# Editing a minibinder against arsenite methyltransferase

The target was arsenite methyltransferase: MEHPQRFQHAGHSTQSLLDAKTVLKTIGLKAGDVFLDAGSGSGYLSLAASEIVGEKGKVYAVDIDEPSIDILKKEISDRKIKNIESIVADMTDKTPLATHSIDICLMANVLHGFVENQETTGVMIEITRVLKFGGTLAIVEFKKTRDIPGPPLNVKLSPQQVAAVITPYRYRKEQVVEVGPYHYVSLFIKK

The starting minibinder was: DEQLLRMSLDGLSDEDQEIVVFFRPLVAHVRKAEASGGKVSDKILSALPRYAAMARERVLGIPSQ

All structures and binding effects here were predicted from computer-generated models, not measured.

1. R6T/M54R caused a large decrease in predicted affinity. Neither Arg6, in the binder's first helix, nor Met54, in its third, had made steady contact with the target, yet the variant could not be placed reliably. An effect on the binder's own fold was possible, but the contacts offered no explanation.

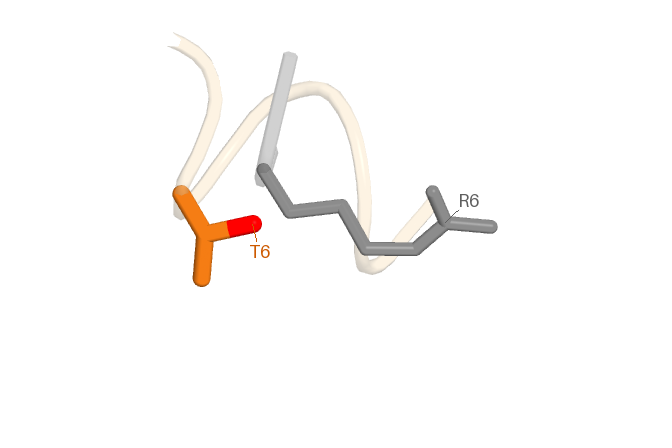
R6T is shown with no target residue near enough to draw; close-ups show old side chains in gray, new ones in orange and target residues in blue. These views use one predicted model apiece and draw its polar contacts as dashes; some don't hold up in repeat predictions, and the text doesn't count them.

2. F22M/I44L left predicted affinity about the same. In the binder's second helix, Phe22 had rested against target Ile125, Thr128 and Arg129. The flexible methionine gave up Arg129, while binder Glu18 gained contact with Thr128. In the third helix, Leu44 met target Thr121 as isoleucine had. These hydrophobic swaps seemed tolerable together, but were not kept.

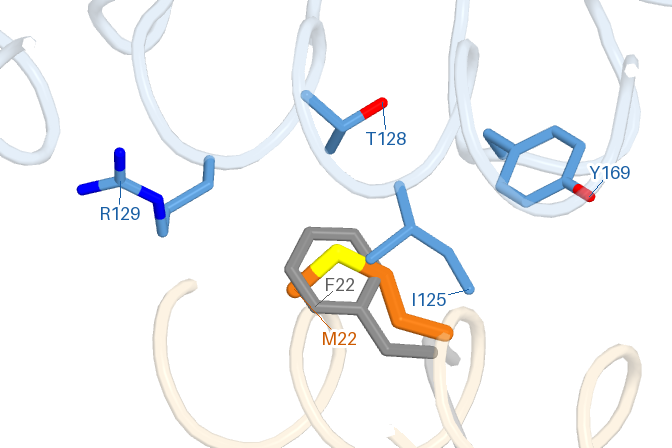
F22M is shown with target Ile125, Thr128, Arg129 and Tyr169.

3. F22N/L26Q was computed to be strongly unfavorable, with no dependable bound arrangement. Binder Phe22 and Leu26, a helical turn apart, had both covered target Ile125, and Leu26 had also reached Thr121. Polar amides probably made poor partners for the isoleucine, which offers no side-chain hydrogen bonds, though either edit could have been responsible.

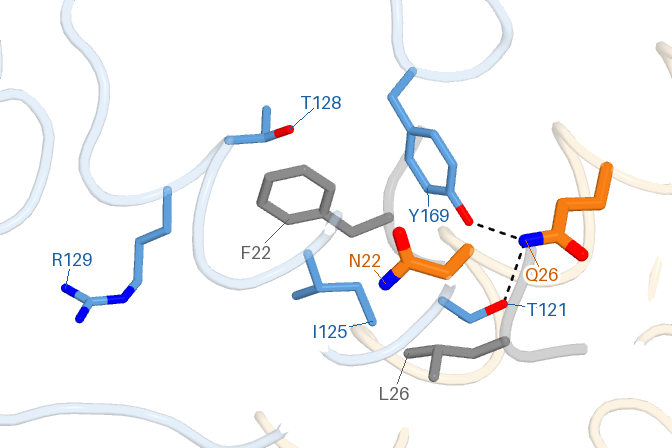
F22N/L26Q is shown with target Thr121, Ile125, Thr128, Arg129 and Tyr169.

4. With Y51H, predicted affinity fell sharply. Tyr51 had reached from the binder's third helix to target Ile125, and without it the model could not settle on a binding position. Histidine retained a ring, but a smaller and more polar one, which likely covered this hydrophobic side chain less well.

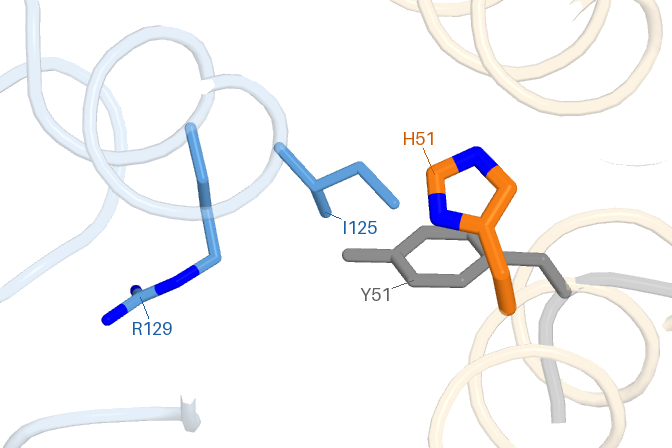
Y51H is shown with target Ile125 and Arg129.

5. E18D/I44Y was also computed to be highly unfavorable, leaving the binder's placement uncertain. Binder Glu18 had formed a hydrogen bond to target His100 and a salt bridge to Lys190, while lying against Phe133. Aspartate kept the charge but may have been too short, or tyrosine may have been too bulky for Ile44's place beside target Thr121.

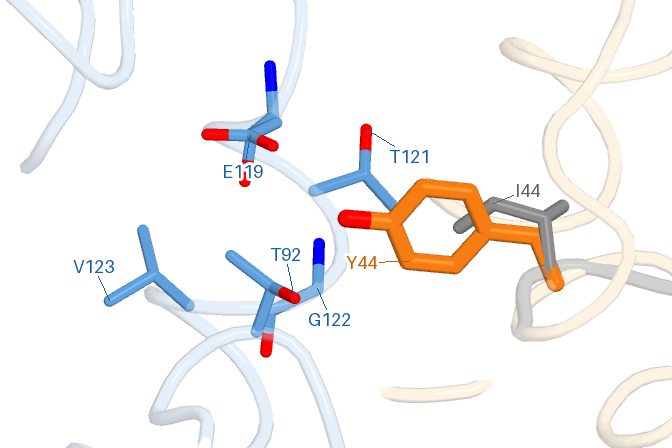
I44Y, overlaid on the parent's pose, is shown with target Thr92, Glu119, Thr121, Gly122 and Val123.

6. F22L produced a large increase in predicted affinity and became the parent sequence. Leucine held on to target Ile125 and Thr128 but let go of Arg129. Elsewhere, binder Glu18 gained Thr128 and binder Leu26 lost Thr121. The methionine variant had shifted similarly without benefit, so the contacts alone did not explain the gain. Leucine's compact, branched shape may simply have fitted the target helix better.

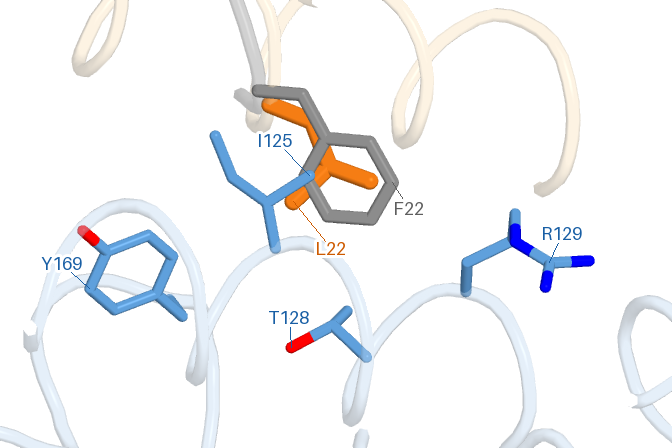
F22L is shown with target Ile125, Thr128, Arg129 and Tyr169.

7. Predicted affinity decreased steeply with D14H/E18F, and no trustworthy complex emerged. Both acidic binder residues had touched target Phe133. New rings might in principle have suited that aromatic neighbor, but phenylalanine could not reproduce Glu18's bonds to target His100 and Lys190. That was a plausible cause, although the histidine's share was unknown.

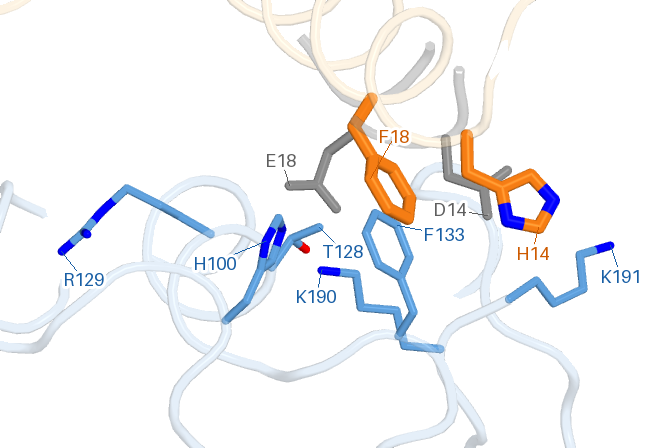
D14H/E18F, overlaid on the parent's pose, is shown with target His100, Thr128, Arg129, Phe133, Lys190 and Lys191.

8. L26A was computed to be very unfavorable. Binder Leu26 had leaned on target Ile125, and trimming it to a methyl group left the docking unresolved. This parent sequence apparently relied on the larger side chain's hydrophobic contact.

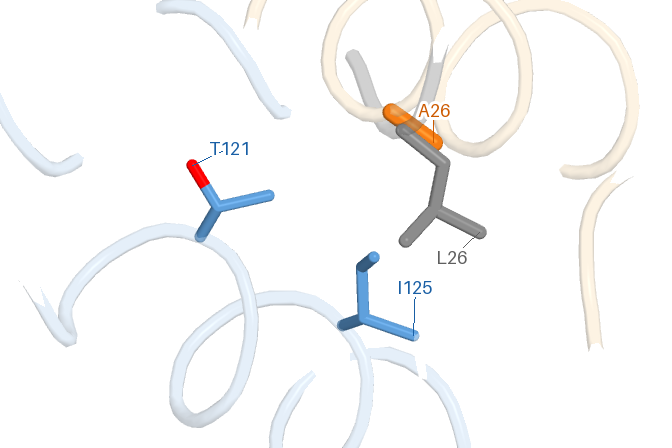
L26A is shown with target Thr121 and Ile125.

9. E18H lowered predicted affinity greatly, and the model found no convincing placement. This single edit isolated binder Glu18, which had engaged target His100, Thr128, Phe133 and Lys190. Histidine can form hydrogen bonds but has no negative charge to pair with lysine, suggesting that polarity alone was insufficient here.

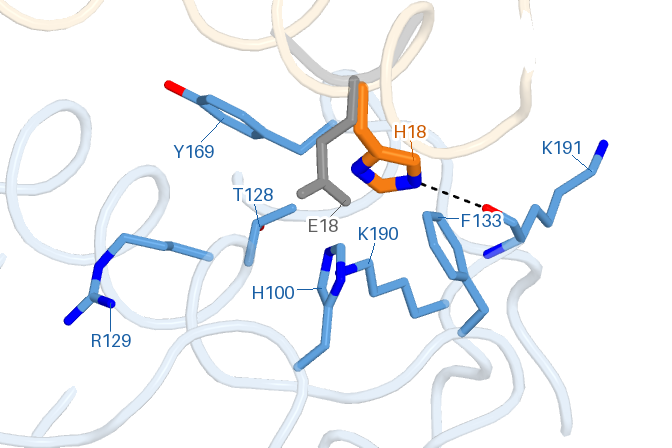
E18H is shown with target His100, Thr128, Arg129, Phe133, Tyr169, Lys190 and Lys191.

10. For L26V, the computed effect was strongly unfavorable, again without a well-defined complex. Valine preserved the hydrophobic character of binder Leu26 but was shorter, and may have failed to reach target Ile125. Its branching close to the backbone also tends to suit helices less well.

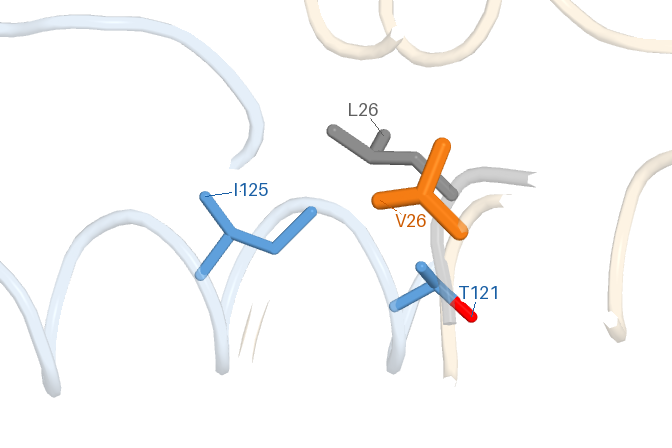
L26V is shown with target Thr121 and Ile125.

11. D14F/R50E brought a large drop in predicted affinity. Binder Phe14 still touched target Phe133, as aspartate had. In the third helix, Arg50 had lain against target Lys94, and glutamate turned that contact into a salt bridge. Both pairings looked chemically reasonable, so the contacts did not account for the loss.

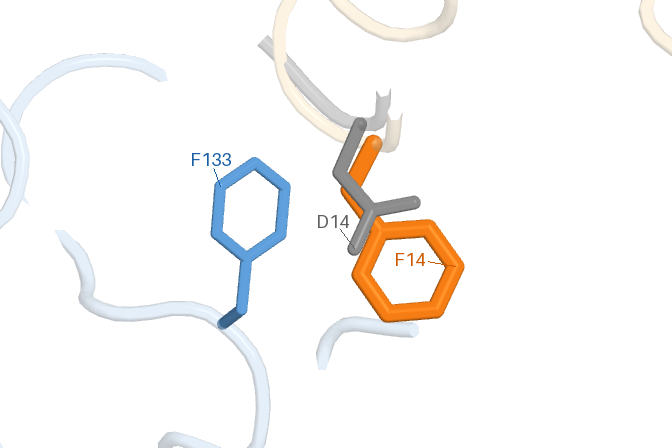
D14F is shown with target Phe133.

12. D14F/L22I was computed to be unfavorable. Binder Phe14 again met target Phe133, and Ile22 kept leucine's partners, target Ile125 and Thr128, but binder Tyr51 lost its contact with Ile125. Isoleucine's different branching may have disturbed the shared packing there. However, this variant and the previous one both carried D14F, so that edit was equally suspect.

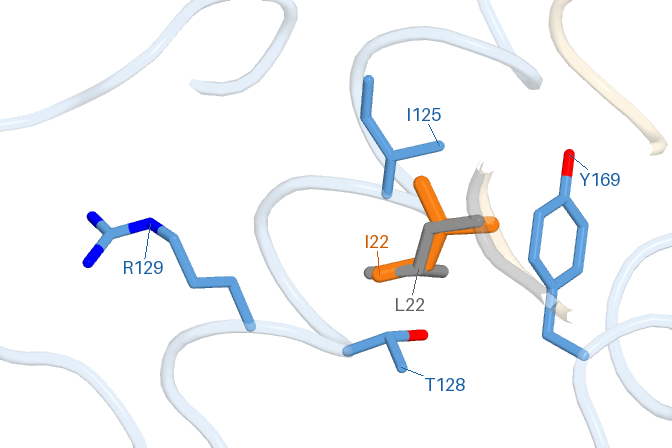
L22I is shown with target Ile125, Thr128, Arg129 and Tyr169.

13. With E18I/K43Q, predicted affinity decreased heavily and the binding position became uncertain. Lys43, in the binder's third helix, had formed a salt bridge with target Asp90 and touched Asp93, despite the like charge of target Arg6 nearby. Glutamine removed its charge, while isoleucine removed Glu18's pairing with target Lys190. Either loss could have been decisive.

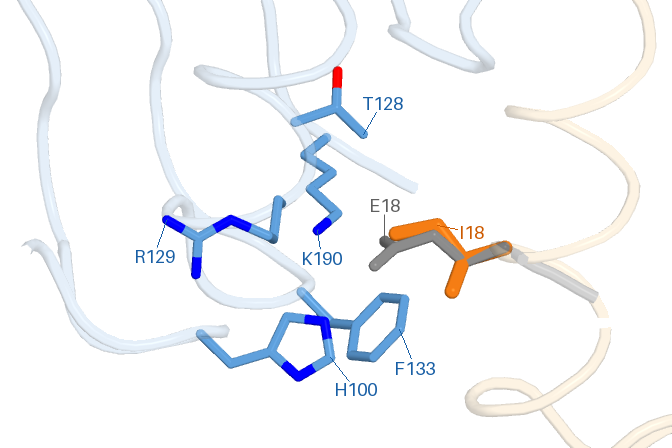
E18I, overlaid on the parent's pose, is shown with target His100, Thr128, Arg129, Phe133 and Lys190.

14. I44Q was computed to be deeply unfavorable and yielded no reliable docking. Binder Ile44 had sat against target Thr121, whose methyl group can support nonpolar packing. Leucine had been tolerated here in an earlier pair of edits, suggesting that the site preferred a medium-sized aliphatic side chain to an amide.

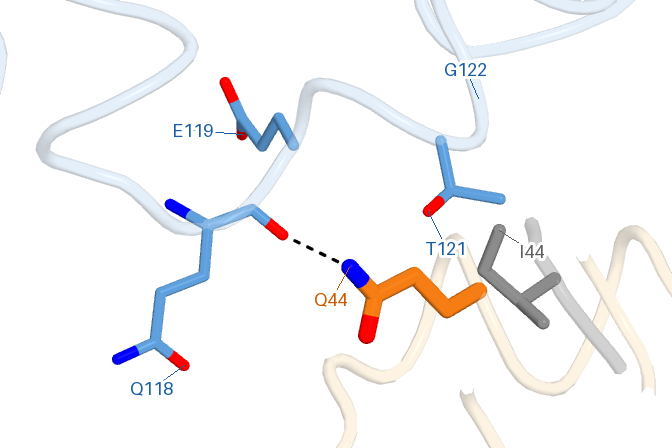
I44Q is shown with target Gln118, Glu119, Thr121 and Gly122.

15. E18H/L26N sharply reduced predicted affinity, and the model could not position the binder with any certainty. The variant gave up Glu18's salt bridge to target Lys190 and replaced Leu26, beside target Ile125, with a small polar residue. Since E18H had been very damaging alone, little could be learned about the asparagine.

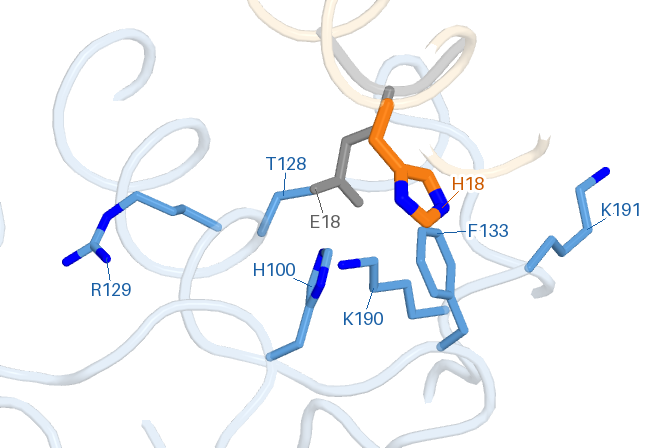
E18H, overlaid on the parent's pose, is shown with target His100, Thr128, Arg129, Phe133, Lys190 and Lys191.

16. P25H/L26A increased predicted affinity, and both edits entered the parent sequence. Pro25, in the binder's second helix, had touched target Tyr169. Histidine kept that contact, reached target Pro168 and hydrogen-bonded to its backbone, while Ala26 only grazed Ile125. Binder Leu22 also took over Val21's contact with Tyr169. Because L26A alone had been strongly unfavorable in the same parent, the rescue could be credited to P25H. The new anchor probably made Leu26 dispensable, and removing a proline may also have relaxed the helix.

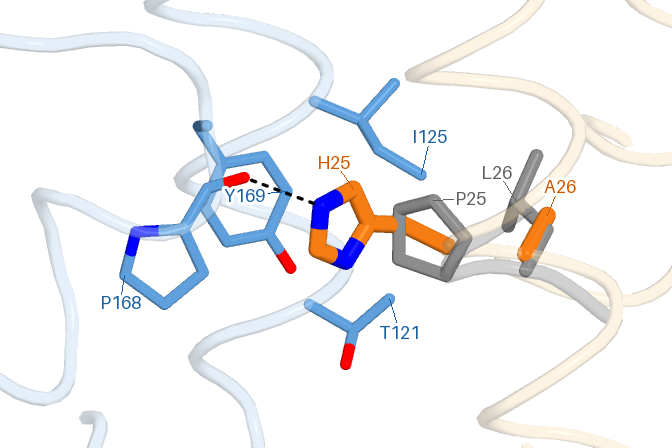
P25H/L26A is shown with target Thr121, Ile125, Pro168 and Tyr169.

17. K32R was computed to be roughly neutral and was not carried forward. Lys32, in the binder's second helix, had no lasting target contact, and arginine merely brushed target Thr121. Keeping the same charge at the edge of the interface apparently changed little.

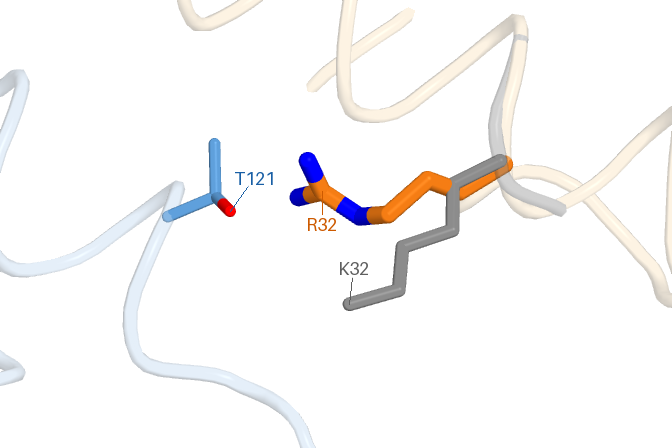
K32R is shown with target Thr121.

18. P49E was computed to be favorable and was kept. Neither proline nor glutamate at this position in the binder's third helix made sustained contact with the target, so the contacts did not explain the gain. Glutamate restored a backbone hydrogen-bond donor and may have steadied the helix carrying Arg50 and Tyr51.

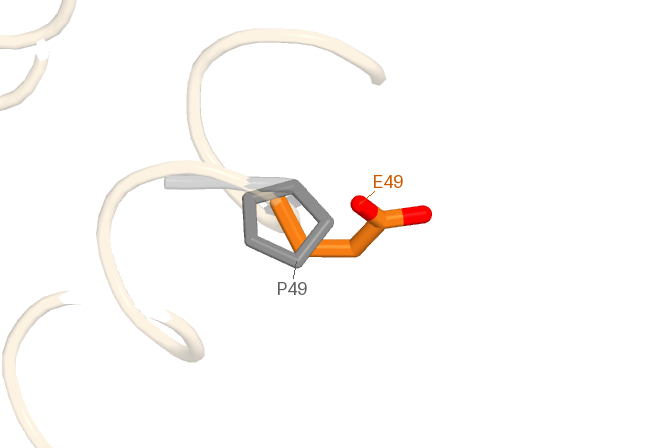
P49E is shown with no target residue near enough to draw.

The best design combined F22L, P25H, L26A and P49E. It had a confidently modelled interface and much higher predicted affinity than the starting binder.

Its sequence was: DEQLLRMSLDGLSDEDQEIVVLFRHAVAHVRKAEASGGKVSDKILSALERYAAMARERVLGIPSQ

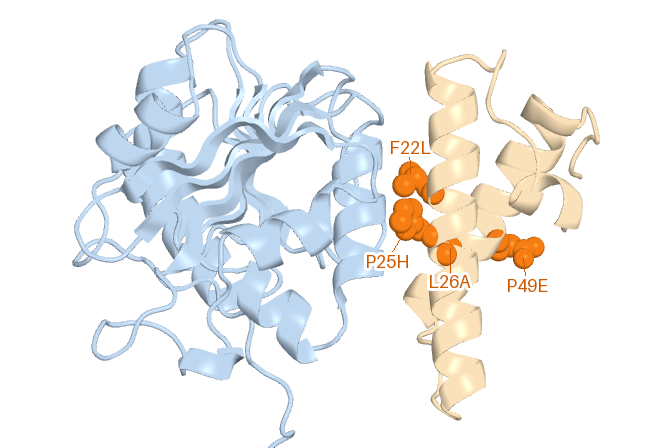
The final complex is shown with the target in pale blue, the binder in pale orange and side chains that differ from the start as orange spheres.

For this target, the predictions favored hydrophobic cover for the helix bearing Thr121, Ile125 and Thr128. That meant leucine at binder position 22, tyrosine at 51 and a medium aliphatic residue such as isoleucine at 44. Binder His29 also hydrogen-bonded to Thr121, though it was never varied.

Around that patch, the favored design used specific polar partners. Binder Glu18 engaged target His100 and Lys190, and every variant replacing it fared much worse. Histidine at 25 anchored the binder to the target's Pro168 and Tyr169 loop. Binder Lys43 paired with target Asp90, although its importance was not tested alone. Away from direct contact, glutamate was preferred to proline at 49.

The predictions argued against polar replacements in the hydrophobic patch, against losing glutamate at 18, and against shrinking Leu26 without His25 in place. Variants with a ring at binder position 14 also fared poorly, though always alongside another edit, so extra aromatic bulk near target Phe133 found no support.